Mutating a helical minibinder against a Chloroflexota nucleotidyltransferase domain protein

A phenylalanine stood out on the target surface, sitting beside a proline in a helix and forming a small nonpolar patch among charged side chains. The target was a nucleotidyltransferase domain-containing protein from a Chloroflexota bacterium, and its partner was a 70-residue minibinder. All structures and binding outcomes described here were computational predictions, and none came from an assay.

Target sequence: MNPRRTRQVRTRKNKRVAPREIRAVVKKITQHFDPERVILFGSYAYGKPNAFSDVDLLVVLKTHERPRAKQIEIVRALSPHPFGMDILVRTPEQLEQRIRLGDPFMQEIAQRGKVLYERPRR

Starting binder sequence: IIALMERLIEKIRPLAKGDDDGEDLLRHAESKLEEYKRELRTRNPREIRRKARIFFEAAERSLAYLRRKQ

This is the structural model for those sequences.
Amino acid sequence: MNPRRTRQVRTRKNKRVAPREIRAVVKKITQHFDPERVILFGSYAYGKPNAFSDVDLLVVLKTHERPRAKQIEIVRALSPHPFGMDILVRTPEQLEQRIRLGDPFMQEIAQRGKVLYERPRR
Amino acid sequence: IIALMERLIEKIRPLAKGDDDGEDLLRHAESKLEEYKRELRTRNPREIRRKARIFFEAAERSLAYLRRKQ
């Protein structure tokens, strides 16, 4: 008697983004921008993503530019890409300060986020 | 419960105006409210209560944070 598994072919309309696809984006970010860390947050890190959920990435990056300008630069470098992304850029100092002062959004990312890349120390 | 949640968001909104941290926190609170609204449709009481707790914690911490900046 053979164990049976009925194969169901899933369509892409209900398919969430695979971890391999997320890692490819992170690799591209690290290659072009040399961040300190890239942290996955939101539904893909600690929630229940669906086919319409964006992949949320915090890019911790030392820069003298405005964080918004750096965000645009990163999004442009990643285009085109096959899934929705939400890229947030903060400096290490901004992240540390907001966490220390009790910012619940940055604290949630720090506590529950998934570190996908971290630069080796010094 | 939704009326209370919306009132709390309306307390955050004026403090968030023109402030990058505040805009992030407002969107975060609104996201948690939307998660709660979605959970109401499942009629799972444990998950509904959990999502309410998550909302109130996020919203009240956001208010406390933003008020300290004032």

That phenylalanine was target F105, and the proline was P104. In the starting model, the binder's second helix laid D24, L25 and H28 against this patch, while D21, D24, R27 and K32 formed salt bridges around it. The third helix contributed R61, Y65 and R68. Each trial mutated the working design, meaning the best one so far, and its mutations were kept only if the prediction improved.

In trial 1, D24V+A58S was predicted to be very detrimental to binding. Binder D24 had formed salt bridges with target R90 and R98 while resting against F105, and binder A58 had only grazed target P104. The variant could not be placed reliably. Valine cannot pair with arginines, which was a plausible cause, although the two mutations were not separated.

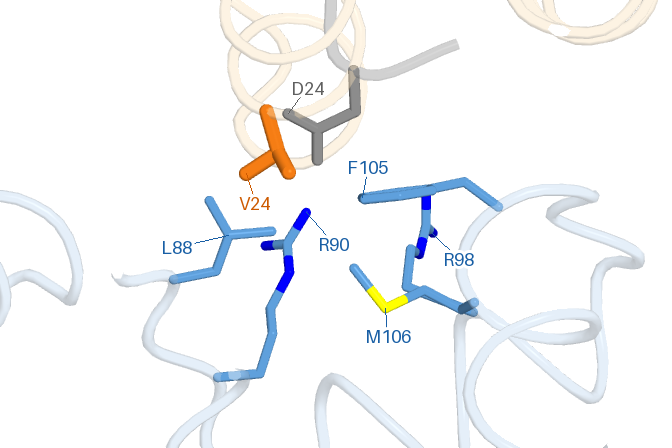
Binder D24V near target R90, R98 and F105, with the old side chain in gray, the new one in orange and target residues in blue. These views use one predicted model apiece and draw its polar contacts as dashes; the text goes by what most predictions agree on, which may be fewer bonds.

In trial 2, modeling suggested that R61I+Y65S greatly loosened binding. On the third helix, R61 had lain against target P104, and Y65 had covered target L101, G102 and D103. No dependable complex emerged. Both replacements were shorter, so this helix may have lost its reach to the target loop.

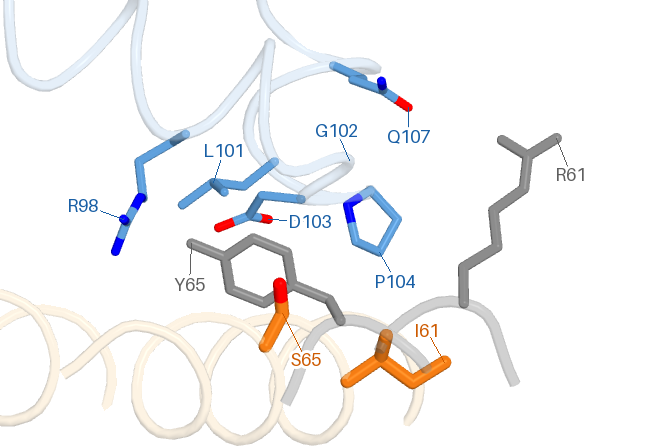
Binder R61I+Y65S beside target L101, G102, D103 and P104.

According to the structural model, D24W+R27G decreased binding in trial 3. The binder sat differently, with W24 against target L88, R90, F105 and M106 and hydrogen bonded to the V89 backbone. The salt bridges of D24 were gone, as was the one from binder R27 to target D86. The new packing apparently did not repay those losses, and glycine may also have weakened the helix.

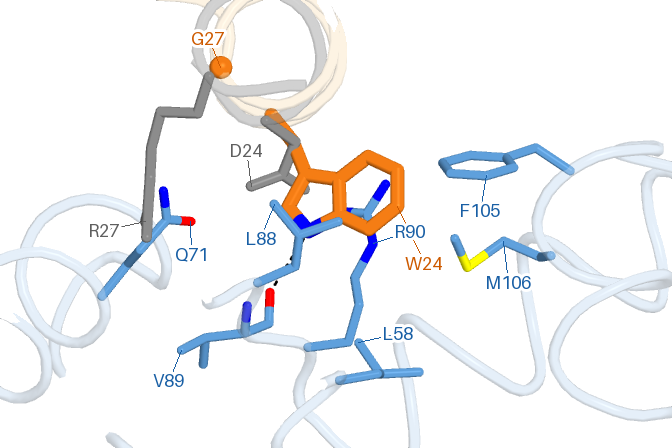
Binder D24W+R27G with target L88, V89, R90, F105 and M106, the old binder overlaid on the new pose.

The E34A variant of trial 4 was predicted to be a better binder than the working design, and it was carried forward. Position 34, on the second helix, had no lasting contact with the target before or after, so contacts did not explain the gain. Alanine's preference for helices was one possible reason.

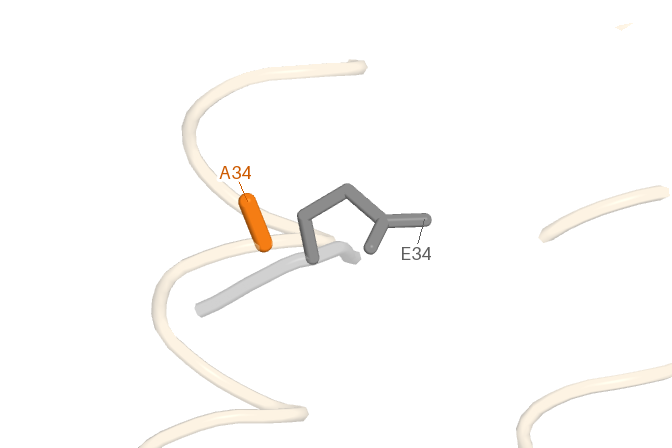
Binder E34A, with no target residue near enough to draw.

In trial 5, E23M+K32Q was predicted to harm binding severely. Binder E23 had only brushed target R68, whereas K32 had paired with target E108, despite the like charge of R112 nearby. The variant had no trustworthy placement. Losing the lysine's salt bridge may have outweighed any relief from repulsion, though E23M could also have contributed.

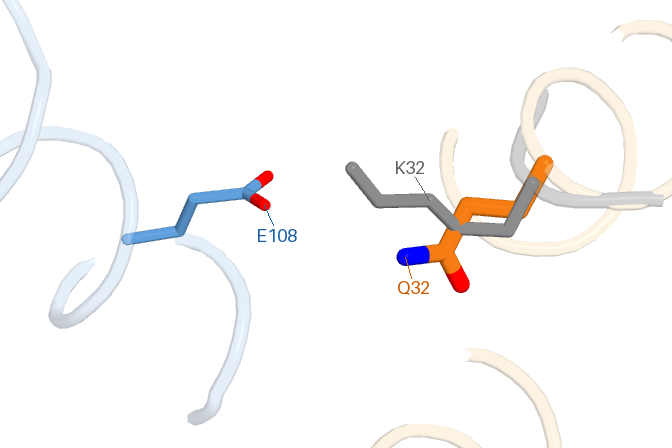
Binder K32Q and target E108, with the variant overlaid on the earlier pose.

The modeled complex in trial 6 suggested that R61T left binding about the same, and it was not kept. Binder R61 had touched target P104 and hydrogen bonded to Q107. In a different arrangement, T61 hydrogen bonded to target R68 and Q71 and leaned on I72. Similar outcomes could therefore come from different interfaces, and this one did not show that threonine could do the arginine's job.

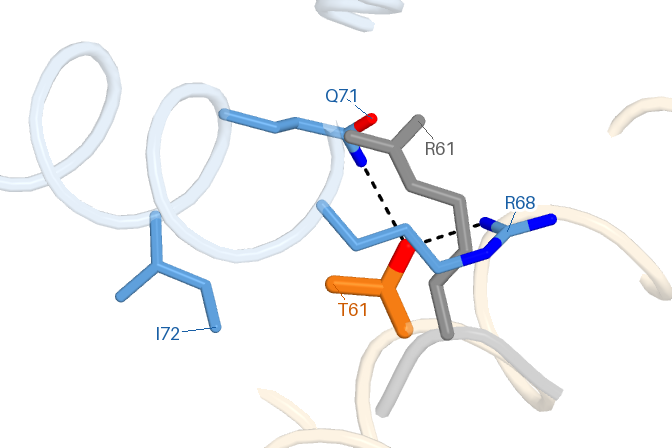
Binder R61T with target R68, Q71 and I72, the old binder overlaid on the new pose.

According to the model, D21P+R61G sharply decreased binding in trial 7. The pair removed the salt bridge from binder D21 to target R98, along with the side chain that had reached target P104 and Q107. No convincing complex remained. Proline and glycine can each disturb a helix, and this trial alone could not apportion the damage.

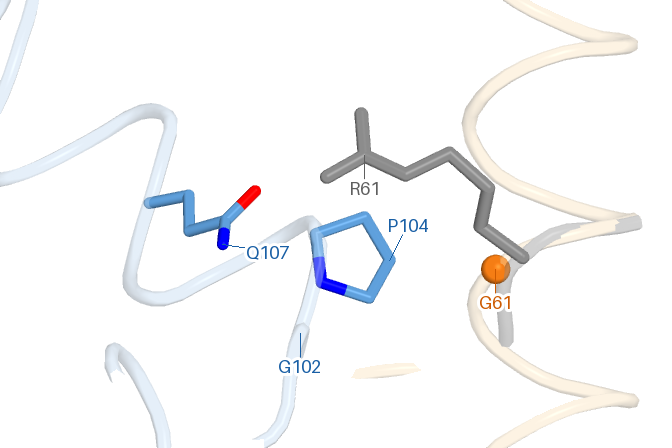
Binder R61G near target G102, P104 and Q107, with the variant overlaid on the earlier pose.

The D24L+L25R variant of trial 8 was a far worse binder in the prediction. L24 traded its salt bridges for packing against target L88, R90, F105 and M106. Binder L25 had nestled against target D103, P104 and F105, whereas R25 paired with D103 but lay near the positive R98. The binder shifted, gaining contacts elsewhere while H28 and K32 lost their bonds to target E108. The pair seemed to put nonpolar and charged groups each where the other was better suited.

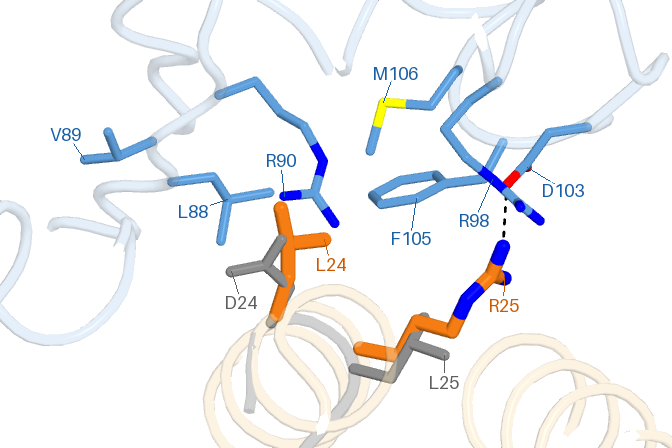
Binder D24L+L25R with target R90, R98, D103 and F105, the old binder overlaid on the new pose.

Applied in trial 9, D21T+S62V was predicted to be strongly detrimental. T21 only skimmed target R90, R98 and D103, without the old salt bridge, and V62 lost the serine's faint contact with target P104. The binder moved, picking up target S53, D54 and D56, while L25 left target D103 and P104 and H28 lost its hydrogen bond to E108. The new contacts appeared to be poor substitutes for those at the central patch.

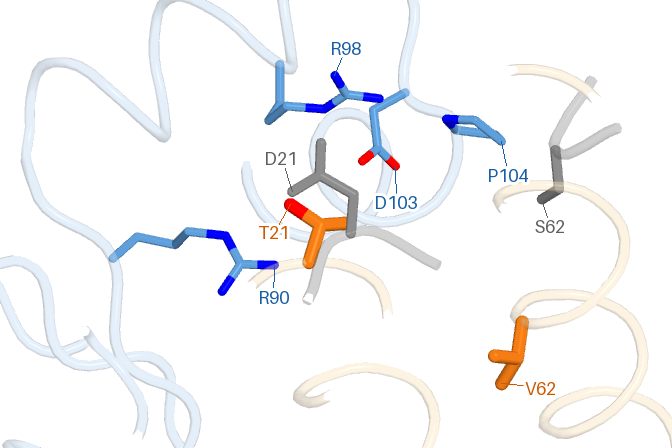
Binder D21T+S62V with target R90, R98, D103 and P104.

In trial 10, modeling suggested that R41A loosened binding greatly. Binder R41, on the second helix, had no persistent contact with the target, yet the variant could not be positioned with confidence. The interface offered no explanation, although a role in the binder's own fold was conceivable.

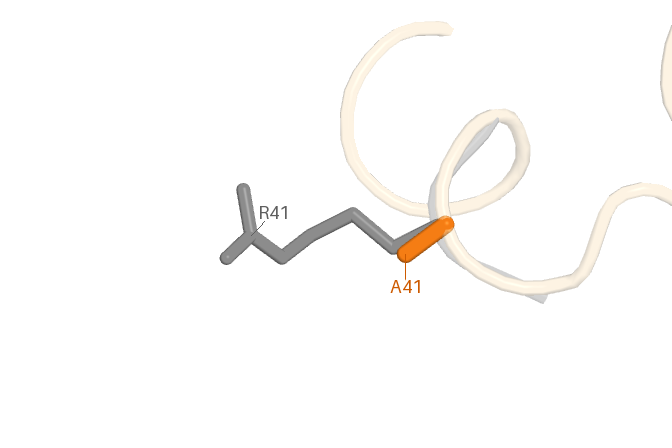
Binder R41A overlaid on the earlier pose, with no target residue near enough to draw.

According to the structural model, D24N+S62P greatly decreased binding in trial 11. In a different pose, N24 hydrogen bonded to the backbone of target V89 and no longer paired with the arginines, while P62 made no stable contact. Asparagine keeps roughly the shape of aspartate without its charge, which hinted that the charge mattered. However, a proline inside the third helix could have been damaging by itself.

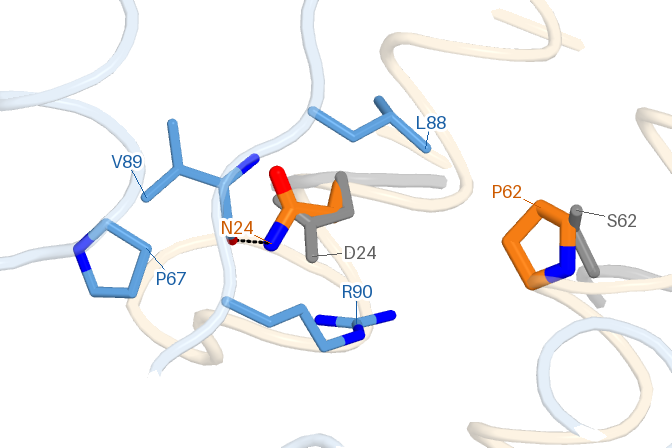
Binder D24N+S62P with target P67, L88, V89 and R90, the old binder overlaid on the new pose.

The P14A+H28F variant of trial 12 was computed to be a better binder and became the working design. Binder H28 had touched target F105 and hydrogen bonded to E108. F28 gave up that bond and lay against P104, F105 and E108, suggesting that a nonpolar ring suited the patch. Position 14 stayed clear of the target, but removing its proline may have steadied the first helix, so neither mutation earned sole credit.

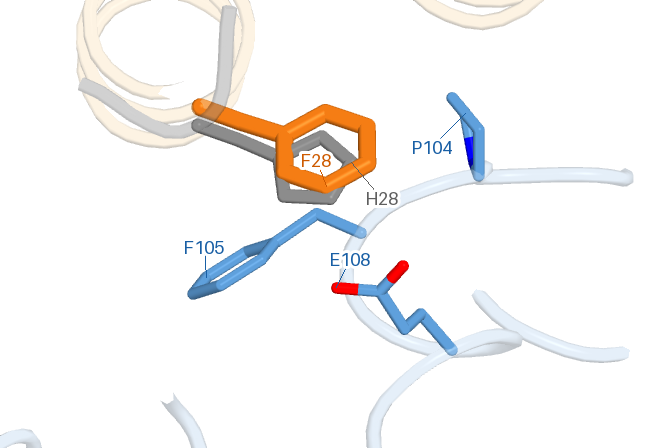
Binder H28F with target P104, F105 and E108.

In trial 13, D21E+S62E was predicted to be highly detrimental to binding, and no reliable pose was found. Glutamate kept the charge with which binder D21 had engaged target R98, but on a longer side chain. At position 62 it put a larger, charged group where serine had grazed target P104. Either could have upset the fit.

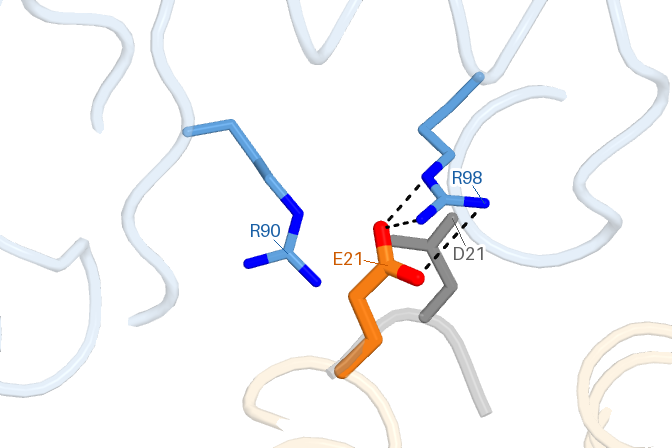
Binder D21E near target R90 and R98.

The modeled complex in trial 14 suggested that G18D+D21P tightened binding, and both mutations were kept. Loop residue 18 had no regular target contact in either form. P21 still rested on target R98, giving up the salt bridge but also removing a negative charge near target D103. Meanwhile, binder D20 gained a salt bridge with target R90 and a hydrogen bond to Q94. Proline is often tolerated near the start of a helix and may have helped position D20. Its different fate in trial 7 pointed to the accompanying mutations or the changed background.

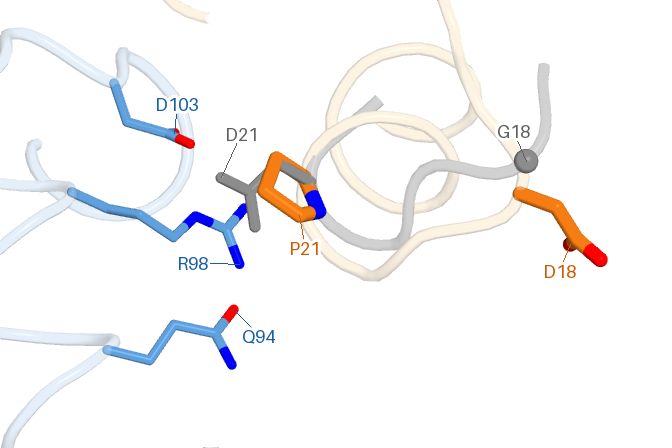
Binder G18D+D21P with target Q94, R98 and D103.

According to the model, Y65M steeply decreased binding in trial 15. Binder Y65 had spread across target R98, L101 and D103, whereas M65 met G102 and D103 in a different pose. This single mutation suggested that a flexible nonpolar chain could not replace the broad tyrosine ring, consistent with trial 2.

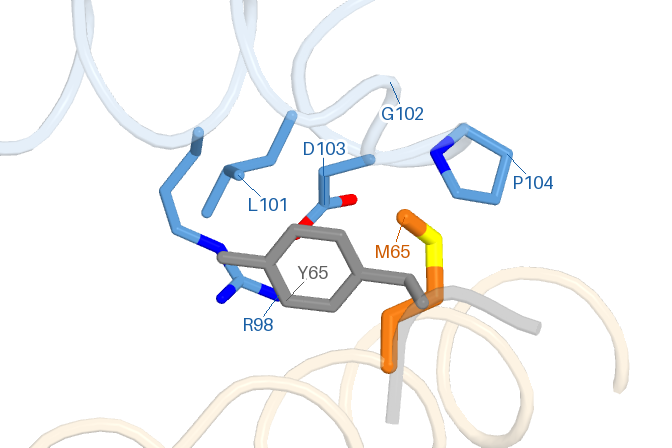
Binder Y65M with target R98, L101, G102 and D103.

The R27N variant of trial 16 was predicted to be a much worse binder than the working design. The salt bridge to target D86 disappeared, and N27 scarcely reached target R68. The binder also shifted, and its D20 lost packing against target Q94. A long, positive side chain seemed necessary here, which also fitted trial 3.

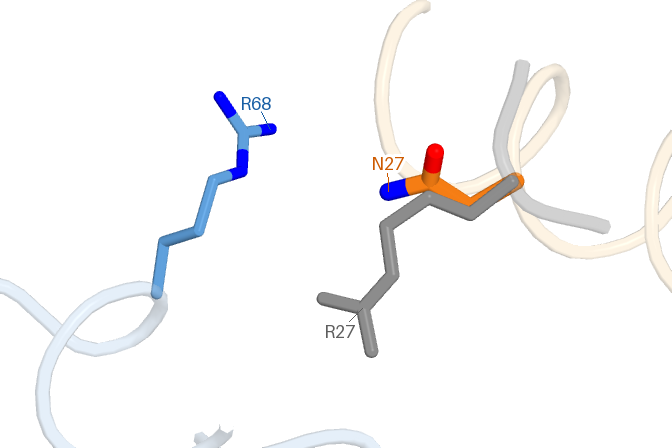
Binder R27N and target R68, the old binder overlaid on the new pose.

Applied in trial 17, F28I was predicted to be very detrimental to binding. Binder F28 had covered target P104, F105 and E108, and the variant found no credible placement. Since both histidine and phenylalanine had supported the complex, a flat ring probably mattered more than nonpolar character alone.

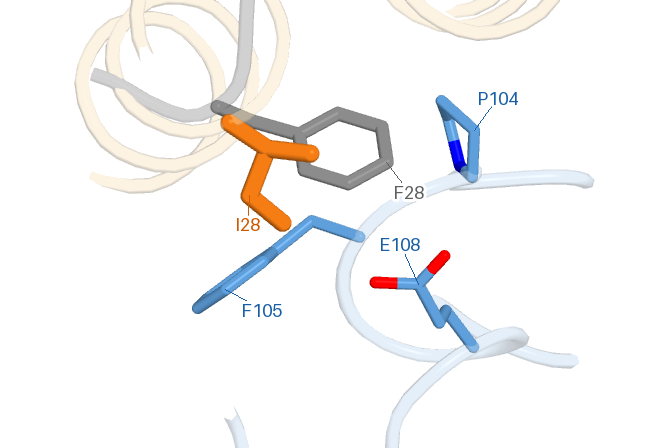
Binder F28I with target P104, F105 and E108, the variant overlaid on the earlier pose.

The best design overall came from trial 14 and carried P14A+G18D+D21P+H28F+E34A. It was predicted to bind far better than the start, with a confidently modeled interface.

Final binder sequence: IIALMERLIEKIRALAKDDDPGEDLLRFAESKLAEYKRELRTRNPREIRRKARIFFEAAERSLAYLRRKQ

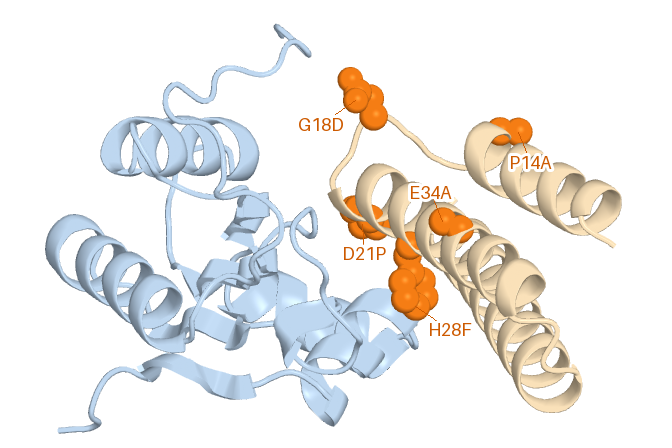
The final complex, with the target in pale blue, the binder in pale orange and the side chains that differ from the start as orange spheres.

The predictions favored a binder that covered target P104 and F105 with a leucine at position 25 and an aromatic ring at 28, and laid a tyrosine at 65 across target R98, L101 and D103. Around that center they favored complementary charges: binder D20 and D24 facing target R90, D24 also reaching R98, R27 facing D86, and K32 facing E108. In the final model, binder E23 also paired with target R68, P21 rested on target R98, and binder R61 and R68 hydrogen bonded to target Q107 and the L101 backbone, respectively.

The clearest changes to avoid, each tested alone, were losing the ring at binder position 28 or 65, losing the arginine at 27, and trimming R41 despite its lack of target contacts. Paired mutations argued less directly against neutralizing D24 or K32, putting a charge at 25, or replacing the small S62. Variants that gained contacts by moving the binder out of its pose were never predicted to bind better.